A three-helix minibinder for a putative DNA glycosylase

The target is a putative 3-methyladenine DNA glycosylase from Bacteroidota; the sequence used may be one domain of it.

Target sequence: MEKLSKEFYLQNNVVSVAKQLLGKIITVNNKKQSQQFRIVETEAYRGYDDKACHASNGMTNRNKVMFKNGGICYVYLCYGIHHLFNVVTNTEGNADAVLIRAVEPLVIETVNTNGPGKWTKEAGITTELNGADLLKKEIFISEEDKSNFRPVVASKRIGVEYAGEHALRLWRFYFGDSDFVSKKFKQDKILINSSTID

Starting binder sequence: SAQARQLRDREQLKEFLRLIDEYKKLNEASDGLESDEDKAEFAALKDRYEDLSSDYIDADSDEQPKLLEEMEKVLEQMKALVQ

This is the structural model for those sequences.
Amino acid sequence: MEKLSKEFYLQNNVVSVAKQLLGKIITVNNKKQSQQFRIVETEAYRGYDDKACHASNGMTNRNKVMFKNGGICYVYLCYGIHHLFNVVTNTEGNADAVLIRAVEPLVIETVNTNGPGKWTKEAGITTELNGADLLKKEIFISEEDKSNFRPVVASKRIGVEYAGEHALRLWRFYFGDSDFVSKKFKQDKILINSSTID
Amino acid sequence: SAQARQLRDREQLKEFLRLIDEYKKLNEASDGLESDEDKAEFAALKDRYEDLSSDYIDADSDEQPKLLEEMEKVLEQMKALVQ
């Protein structure tokens, strides 16, 4: 499995990156073990014109990581309990990021990874990884060598109702056949340009 | 009505935040547990509470009241251990 390049993370279309991250493998290394997960649910956030994005009102101490060059993670603590893991994308000054909402474990057993705070808890991800370089060994994302076709669904993002009309954007992507996706709506439809082209 | 739904959502959020605050206090109080059995039981309740709170965050408004009830039940069990 080959690590994603810096160029992958520097792409300027965060919606496209969110789709491309589906099926990629996250490796999380700690002192004693290596855990691997397949990404099955993502959400795109755009810093310039997206009221759902943390950066919509500008840079703060919390979100300043989002404004750096892509290829690092942005991890923050939600409600003091749940760590949420985001992939920073685009070039410096553009606070675009992809939230990883759910993953499939590759090696284990029935672990609880069907939600954005659940998989990070299982993986041991905390704010100590905030700003970590995804090109290094501690945490990184790779191509899966043998990808199979899986139906991709586009849906609305979860929990962003405060963003008004921006909450209606279909910037959440997931594999429709995965039992690990955190939320599926009955009205969701398969993307016409799913992986059938590749 | 739309106004009635907004009022319910606001009240549910207030209740959720109250339960989160209570959870944090109980978590601090658990430092005083001495028996291995009590520590293990508290850890299991902690895991269940955190799963419920994650589910609450992702849930539709019609699902959220039942999740709040379950979170309250878990908190009562945690309280009984740290008293």

Every structure and every verdict on binding given here was computed, not measured in a laboratory.

The first mutant carried a single change, D55Y, in helix 2 of the binder. In the starting design, Asp55 formed a salt bridge with the target's Lys118, a helix residue. The D55Y variant was predicted to bind the target much less tightly than the starting design, which therefore remained the running best. The model gave no reliable placement for Tyr55 against the target. A likely reason is the loss of charge: tyrosine is bulky and neutral, and cannot replace the acid that paired with Lys118.

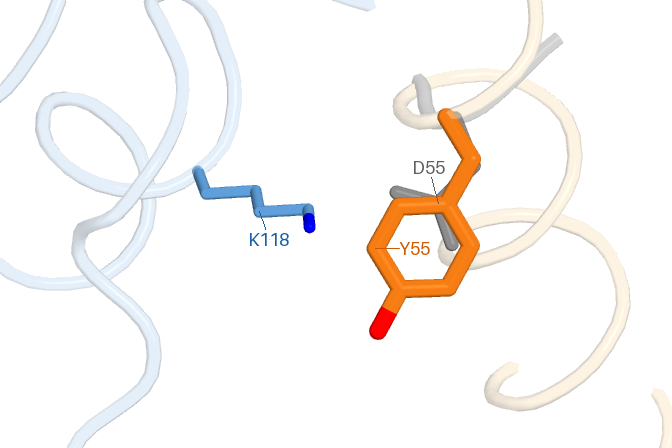
Close-up of D55Y near the target's Lys118, with the old side chain in gray, the new one in orange and the target's residues in blue. These views use one predicted model apiece and draw its polar contacts as dashes; the discussion ignores those that don't recur across predictions.

The second mutant combined L13F/D47E/D58Y/D60I. Leu13, in helix 1, made only slight contact with the target's Tyr79. Asp47, in helix 2, formed a salt bridge with the target's Lys121. Asp58, near the end of the same helix, paired with the target's Arg101 and packed against its Ile158, while Asp60, in the loop that follows, paired with the target's Lys183. If these four changes were made, predicted binding would probably be badly compromised, and none was kept. The modelled interface was too uncertain to assign contacts to the new residues. The loss of two acids facing Arg101 and Lys183 probably contributed, but the four effects cannot be separated.

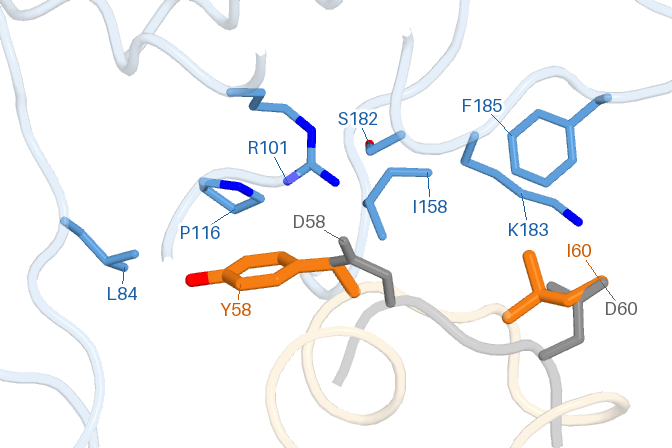
Close-up of D58Y and D60I, with the target's Leu84, Arg101, Pro116, Ile158, Ser182, Lys183 and Phe185.

The third mutant was S54Q, again in helix 2. Ser54 was a short polar residue resting against the target's Lys118. S54Q vs. the running best: predicted to be stronger, and the change was carried forward. Gln54 kept its contact with Lys118, added packing against the target's Pro116, and used its side chain to hydrogen-bond to the backbone of Gly117. The binder's Asp51 also gained contact with Lys118 and a salt bridge with Lys121. The longer side chain, still polar, probably helped by offering both more surface and a hydrogen bond.

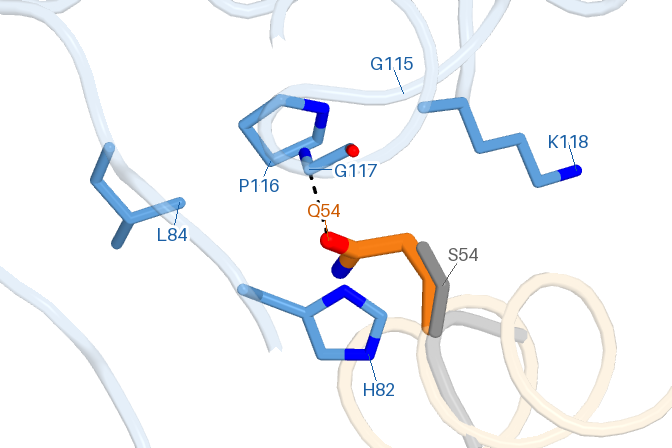
Close-up of S54Q, with the target's His82, Leu84, Gly115, Pro116, Gly117 and Lys118.

The next mutant paired L17M/E50V. Leu17, in helix 1, packed against the target's Tyr79. Glu50, in helix 2, did several jobs: it packed against the target's Ile81, its backbone hydrogen-bonded to His82, and its side chain formed a salt bridge with Lys121. Here L17M/E50V lowered predicted binding, and the running best stood. Met17 still packed against Tyr79, but Val50 kept only a packing contact with Lys121. The likelier cause is therefore the exchange of an acid for a neutral, greasy side chain beside a lysine, although the two changes were not tested apart.

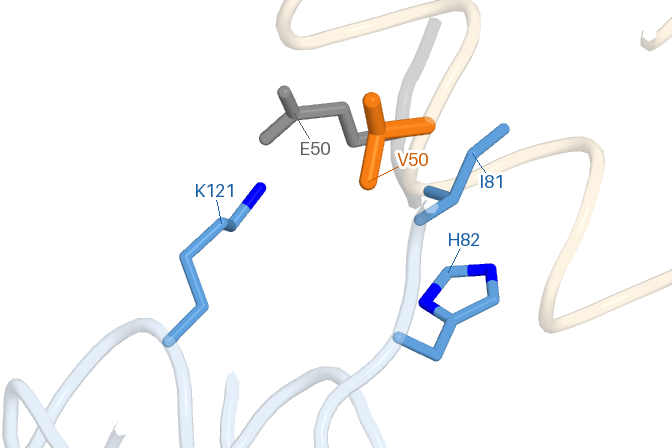
Close-up of E50V, with the target's Ile81, His82 and Lys121.

Four changes came together in the following mutant, Y23F/Q54M/D55M/D58T. Tyr23, in helix 1, packed against the target's Ile81. Gln54 held Pro116, Lys118 and the backbone of Gly117; Asp55 paired with Lys118; Asp58 paired with Arg101 and touched Ile158. What happened to predicted binding with this set was that it went down sharply, so all four were dropped. No dependable contacts could be read for the replacements. Together they removed two negative charges that faced basic target residues, which may account for much of the loss, but no single change can be blamed.

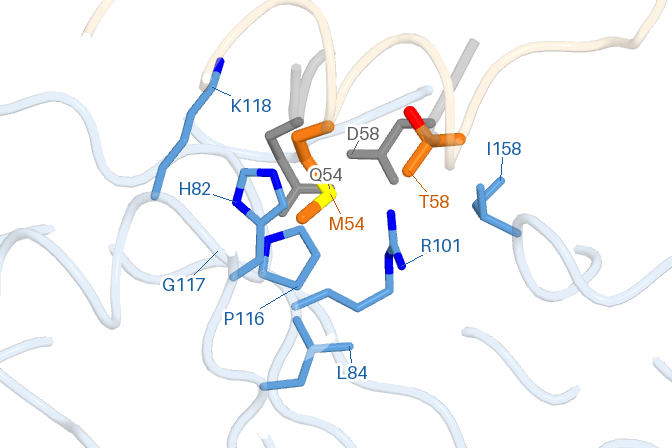
Close-up of Q54M and D58T, with the target's His82, Leu84, Arg101, Pro116, Gly117, Lys118 and Ile158.

The I57P/D60E mutant altered the end of helix 2 and the loop beyond it. Ile57 packed against the target's Tyr79, and Asp60 formed a salt bridge with Lys183. The I57P/D60E variant was predicted to bind the target far less tightly than the running best, and neither change was retained. The model did not settle on a trustworthy interface. Proline is poorly tolerated within helices, so I57P may have disturbed the segment that carries many of the contacts. D60E kept the negative charge, and its own effect could not be judged from this pair.

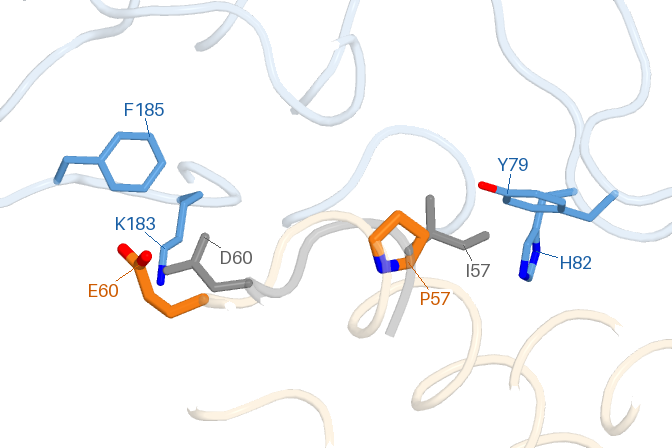
Close-up of I57P and D60E, with the target's Tyr79, His82, Lys183 and Phe185.

Next came D51K/Q54A, both in helix 2. Asp51 hydrogen-bonded to the target's Asn112, packed against Lys118 and formed a salt bridge with Lys121. Gln54 packed against Pro116 and Lys118 and hydrogen-bonded to the backbone of Gly117. If D51K/Q54A were made, predicted binding would probably be severely compromised; the running best was unchanged. Neither new residue had a contact that could be trusted. D51K set a positive charge near two target lysines, where repulsion is expected, while Q54A removed a polar side chain. How much each contributed is unknown.

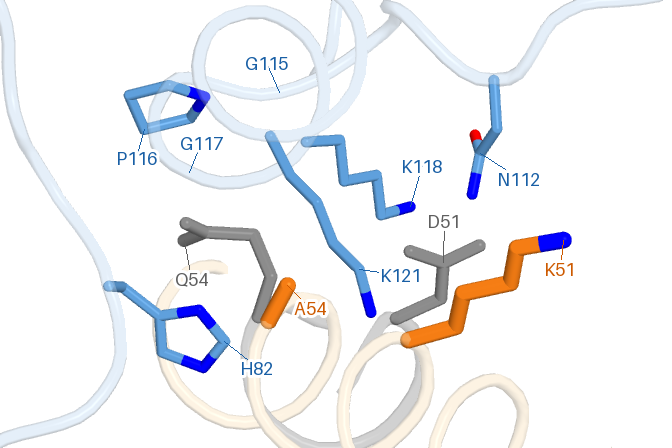
Close-up of D51K and Q54A, with the target's His82, Asn112, Gly115, Pro116, Gly117, Lys118 and Lys121.

The next mutant returned to position 55 with D55E, a change that kept the acid but lengthened its side chain. Asp55 was still paired with the target's Lys118. D55E vs. the running best: predicted to be much weaker, so Asp55 stayed. Glu55 was modelled with the same salt bridge to Lys118, but the binder's Asp51 lost its salt bridge with Lys121. The extra length may have disturbed the neighboring contacts, though the listed contacts do not fully explain so large a drop.

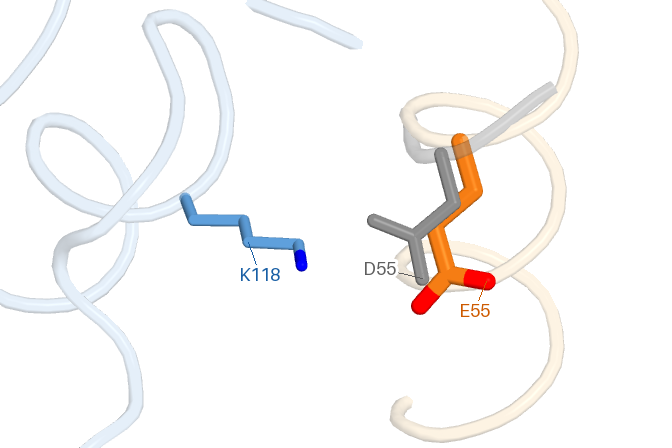
Close-up of D55E, with the target's Lys118.

D47S was then tried alone, in helix 2. Asp47 met the target's Lys121 in two ways, by a hydrogen bond from its backbone and by a salt bridge from its side chain. Here D47S raised predicted binding, and Ser47 joined the running best. The backbone hydrogen bond remained, and a hydrogen bond to Lys121 took the place of the salt bridge. Lys121 already had the binder's Glu50 and Asp51 as acidic partners, so a small polar residue was perhaps sufficient at position 47.

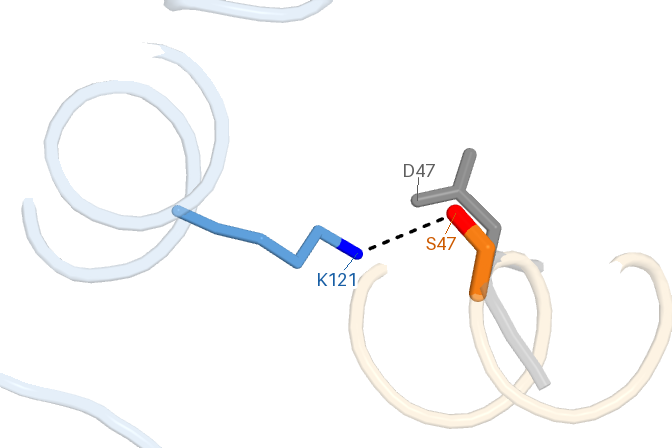
Close-up of D47S, with the target's Lys121.

The Y49F/D60E mutant followed. Tyr49, in helix 2, made only marginal contact with the target's Ile81, and Asp60 formed the loop's salt bridge with Lys183. What happened to predicted binding with Y49F/D60E was that it went up, and both changes were carried forward. Phe49 had no lasting contact with the target. Glu60 kept the salt bridge and also packed against Lys183 and Phe185. The longer acid probably helped by adding contact without giving up charge, although Y49F was not tested separately and may have played a part.

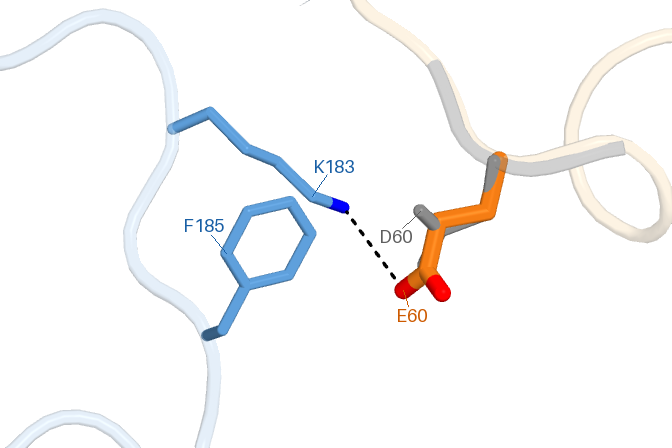
Close-up of D60E, with the target's Lys183 and Phe185.

The next mutant, E60K, reversed the charge at that loop position. Glu60 had been packing against the target's Lys183 and Phe185 while forming a salt bridge with Lys183. The E60K variant was predicted to bind the target less tightly than the running best, and Glu60 was kept. Lys60 still packed against Phe185 but lost its contacts with Lys183. Two positive charges repel, which is the probable reason.

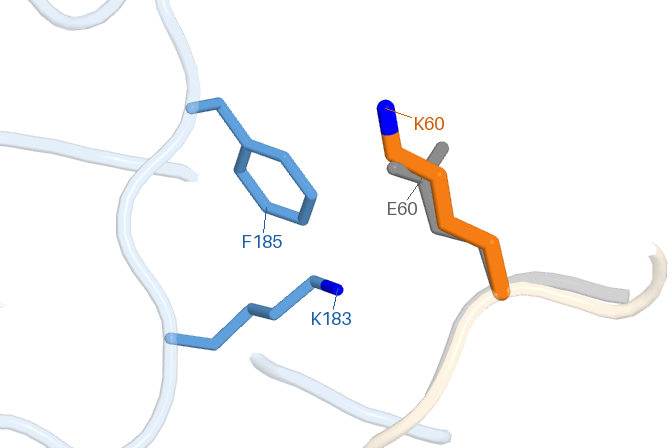
Close-up of E60K, with the target's Lys183 and Phe185.

D31E lay toward the far end of helix 1, where Asp31 had no steady contact with the target. If D31E were made, predicted binding would probably be untouched, and the running best kept its aspartate. Glu31 made no steady contact either. A change that preserves charge at a site away from the interface would be expected to matter little.

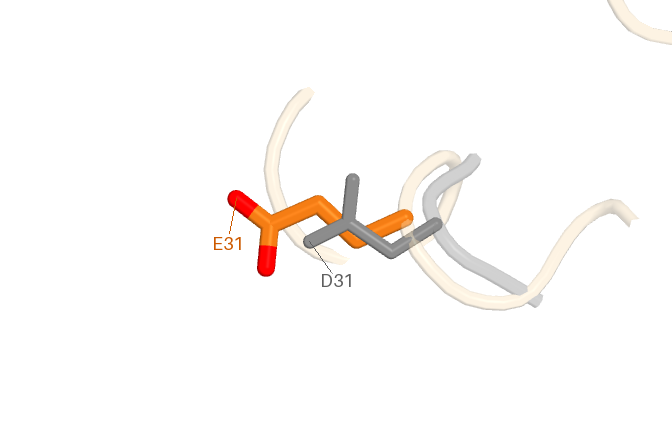
Close-up of D31E, with no target residue close enough to be drawn.

I20V tested a slightly smaller hydrophobic residue in helix 1. Ile20 packed against the target's Ile81, which lies in a strand. I20V vs. the running best: predicted to be about equivalent, so Ile20 remained. Val20 packed against the same isoleucine. Both side chains are nonpolar and similar in size, which probably explains the small effect.

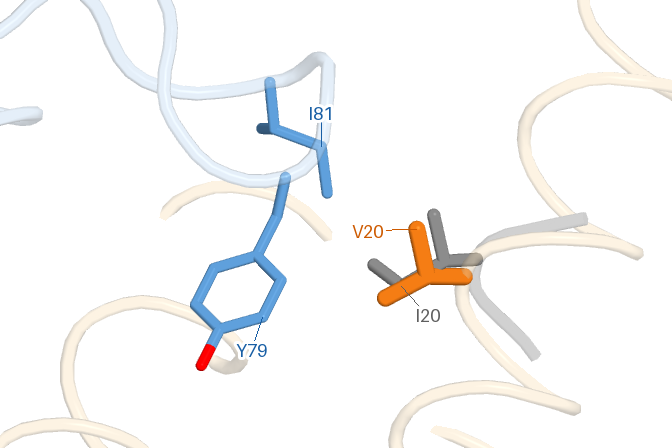
Close-up of I20V, with the target's Tyr79 and Ile81.

The F16Y/K24H/I57L/A59G mutant changed both helices and the loop. Phe16 and Ile57 packed against the target's Tyr79; Lys24 only grazed Tyr79 and Gly80; Ala59 had no steady contact. Here the four changes together raised predicted binding, and all were carried forward. Tyr16 and Leu57 still packed against Tyr79, and Gly59 remained without contact. The clearest gain was at His24, whose side chain hydrogen-bonded to the backbone of Tyr79 while packing against Gly80. That new polar contact may have helped, but the improvement belongs to the set.

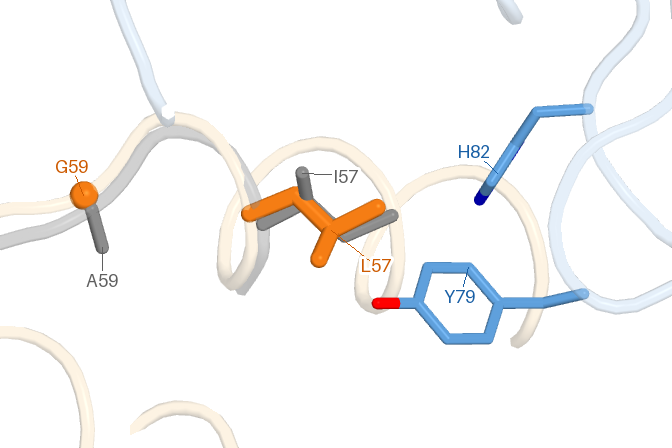
Close-up of I57L and A59G, with the target's Tyr79 and His82.

E41A removed a charge from helix 2 at a position where Glu41 had no steady contact with the target. What happened to predicted binding with E41A was that it stayed put, and Glu41 was retained. Ala41 also lacked contact, so the loss of this charge probably had little bearing on the interface.

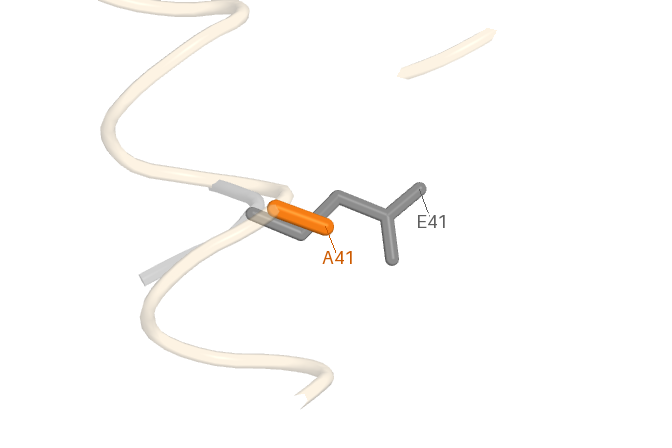
Close-up of E41A, with no target residue close enough to be drawn.

D58I was then tried by itself. Asp58 formed a salt bridge with the target's Arg101. The D58I variant was predicted to bind the target less tightly than the running best, and the aspartate stayed. Ile58 packed against Ser182 and Lys183 but left Arg101 without its acidic partner. New packing apparently did not repay the lost charge pair.

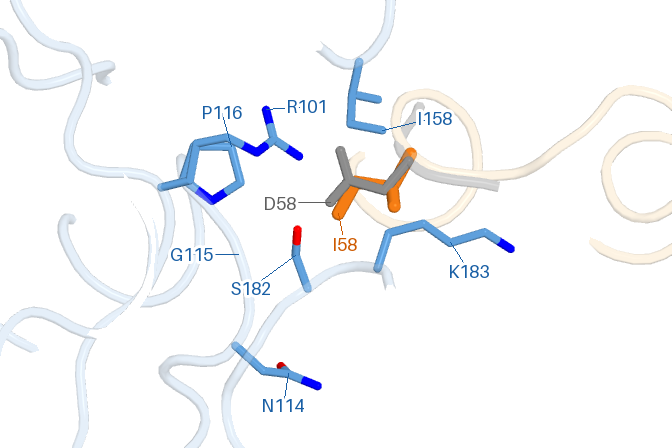
Close-up of D58I, with the target's Arg101, Asn114, Gly115, Pro116, Ile158, Ser182 and Lys183.

The H24L/D55H/D58N/E60D mutant changed four contact residues. His24 hydrogen-bonded to the backbone of Tyr79 and packed against Gly80; Asp55 paired with Lys118; Asp58 paired with Arg101; Glu60 paired with Lys183 and packed against it and Phe185. If these changes were made, predicted binding would probably be heavily compromised, and none was adopted. No new contact could be placed with confidence. Removing the acids at 55 and 58 probably hurt, but the separate contributions remain unknown.

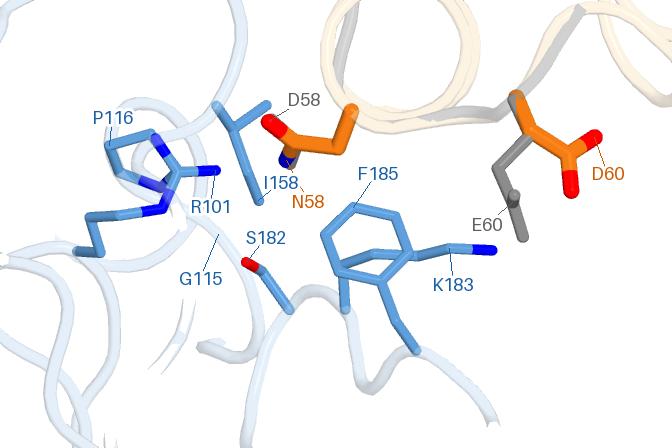
Close-up of D58N and E60D, laid onto the earlier design's pose, with the target's Arg101, Gly115, Pro116, Ile158, Ser182, Lys183 and Phe185.

That was the last mutant. The overall best was the design carrying F16Y, K24H, D47S, Y49F, S54Q, I57L, A59G and D60E, and it was predicted to bind far better than the starting design.

Final binder sequence: SAQARQLRDREQLKEYLRLIDEYHKLNEASDGLESDEDKAEFAALKSRFEDLSQDYLDGESDEQPKLLEEMEKVLEQMKALVQ

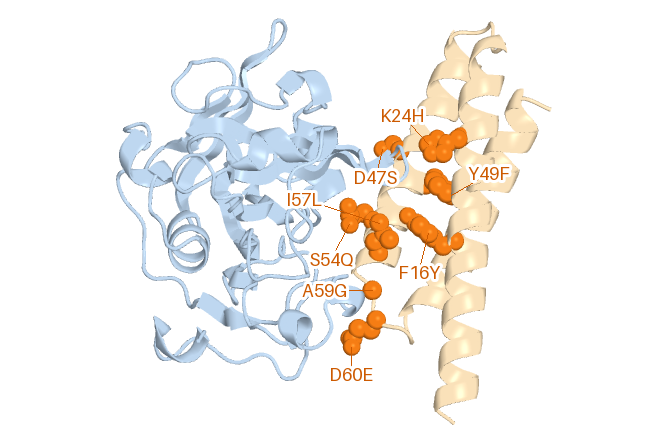
The whole final complex, with the target in pale blue, the binder in pale orange and the side chains that differ from the start shown as orange spheres.

For this target, the predictions favor a binder that sets acids against a basic surface and nonpolar or aromatic side chains against Tyr79 and Ile81. Aspartate is favored at 55, facing Lys118, where even glutamate was predicted to be much worse, and at 58, facing Arg101, where isoleucine fell short. Glutamate suits position 60, beside Lys183 and Phe185; lysine there should be avoided. Acids at 50 and 51 also appear useful near Lys121, though their replacements were tested only in company. An acid is not needed everywhere: serine was favored at 47. Glutamine was favored over serine at 54, where it reaches Pro116 and the backbone of Gly117. Positions 16, 17 and 57 call for side chains that pack against Tyr79, and position 20 accepts isoleucine or valine against Ile81. Histidine at 24 is promising but unproven alone, and proline at 57 is best avoided, with the same caution. Positions 31 and 41, away from the target, offer little to gain from the changes tried.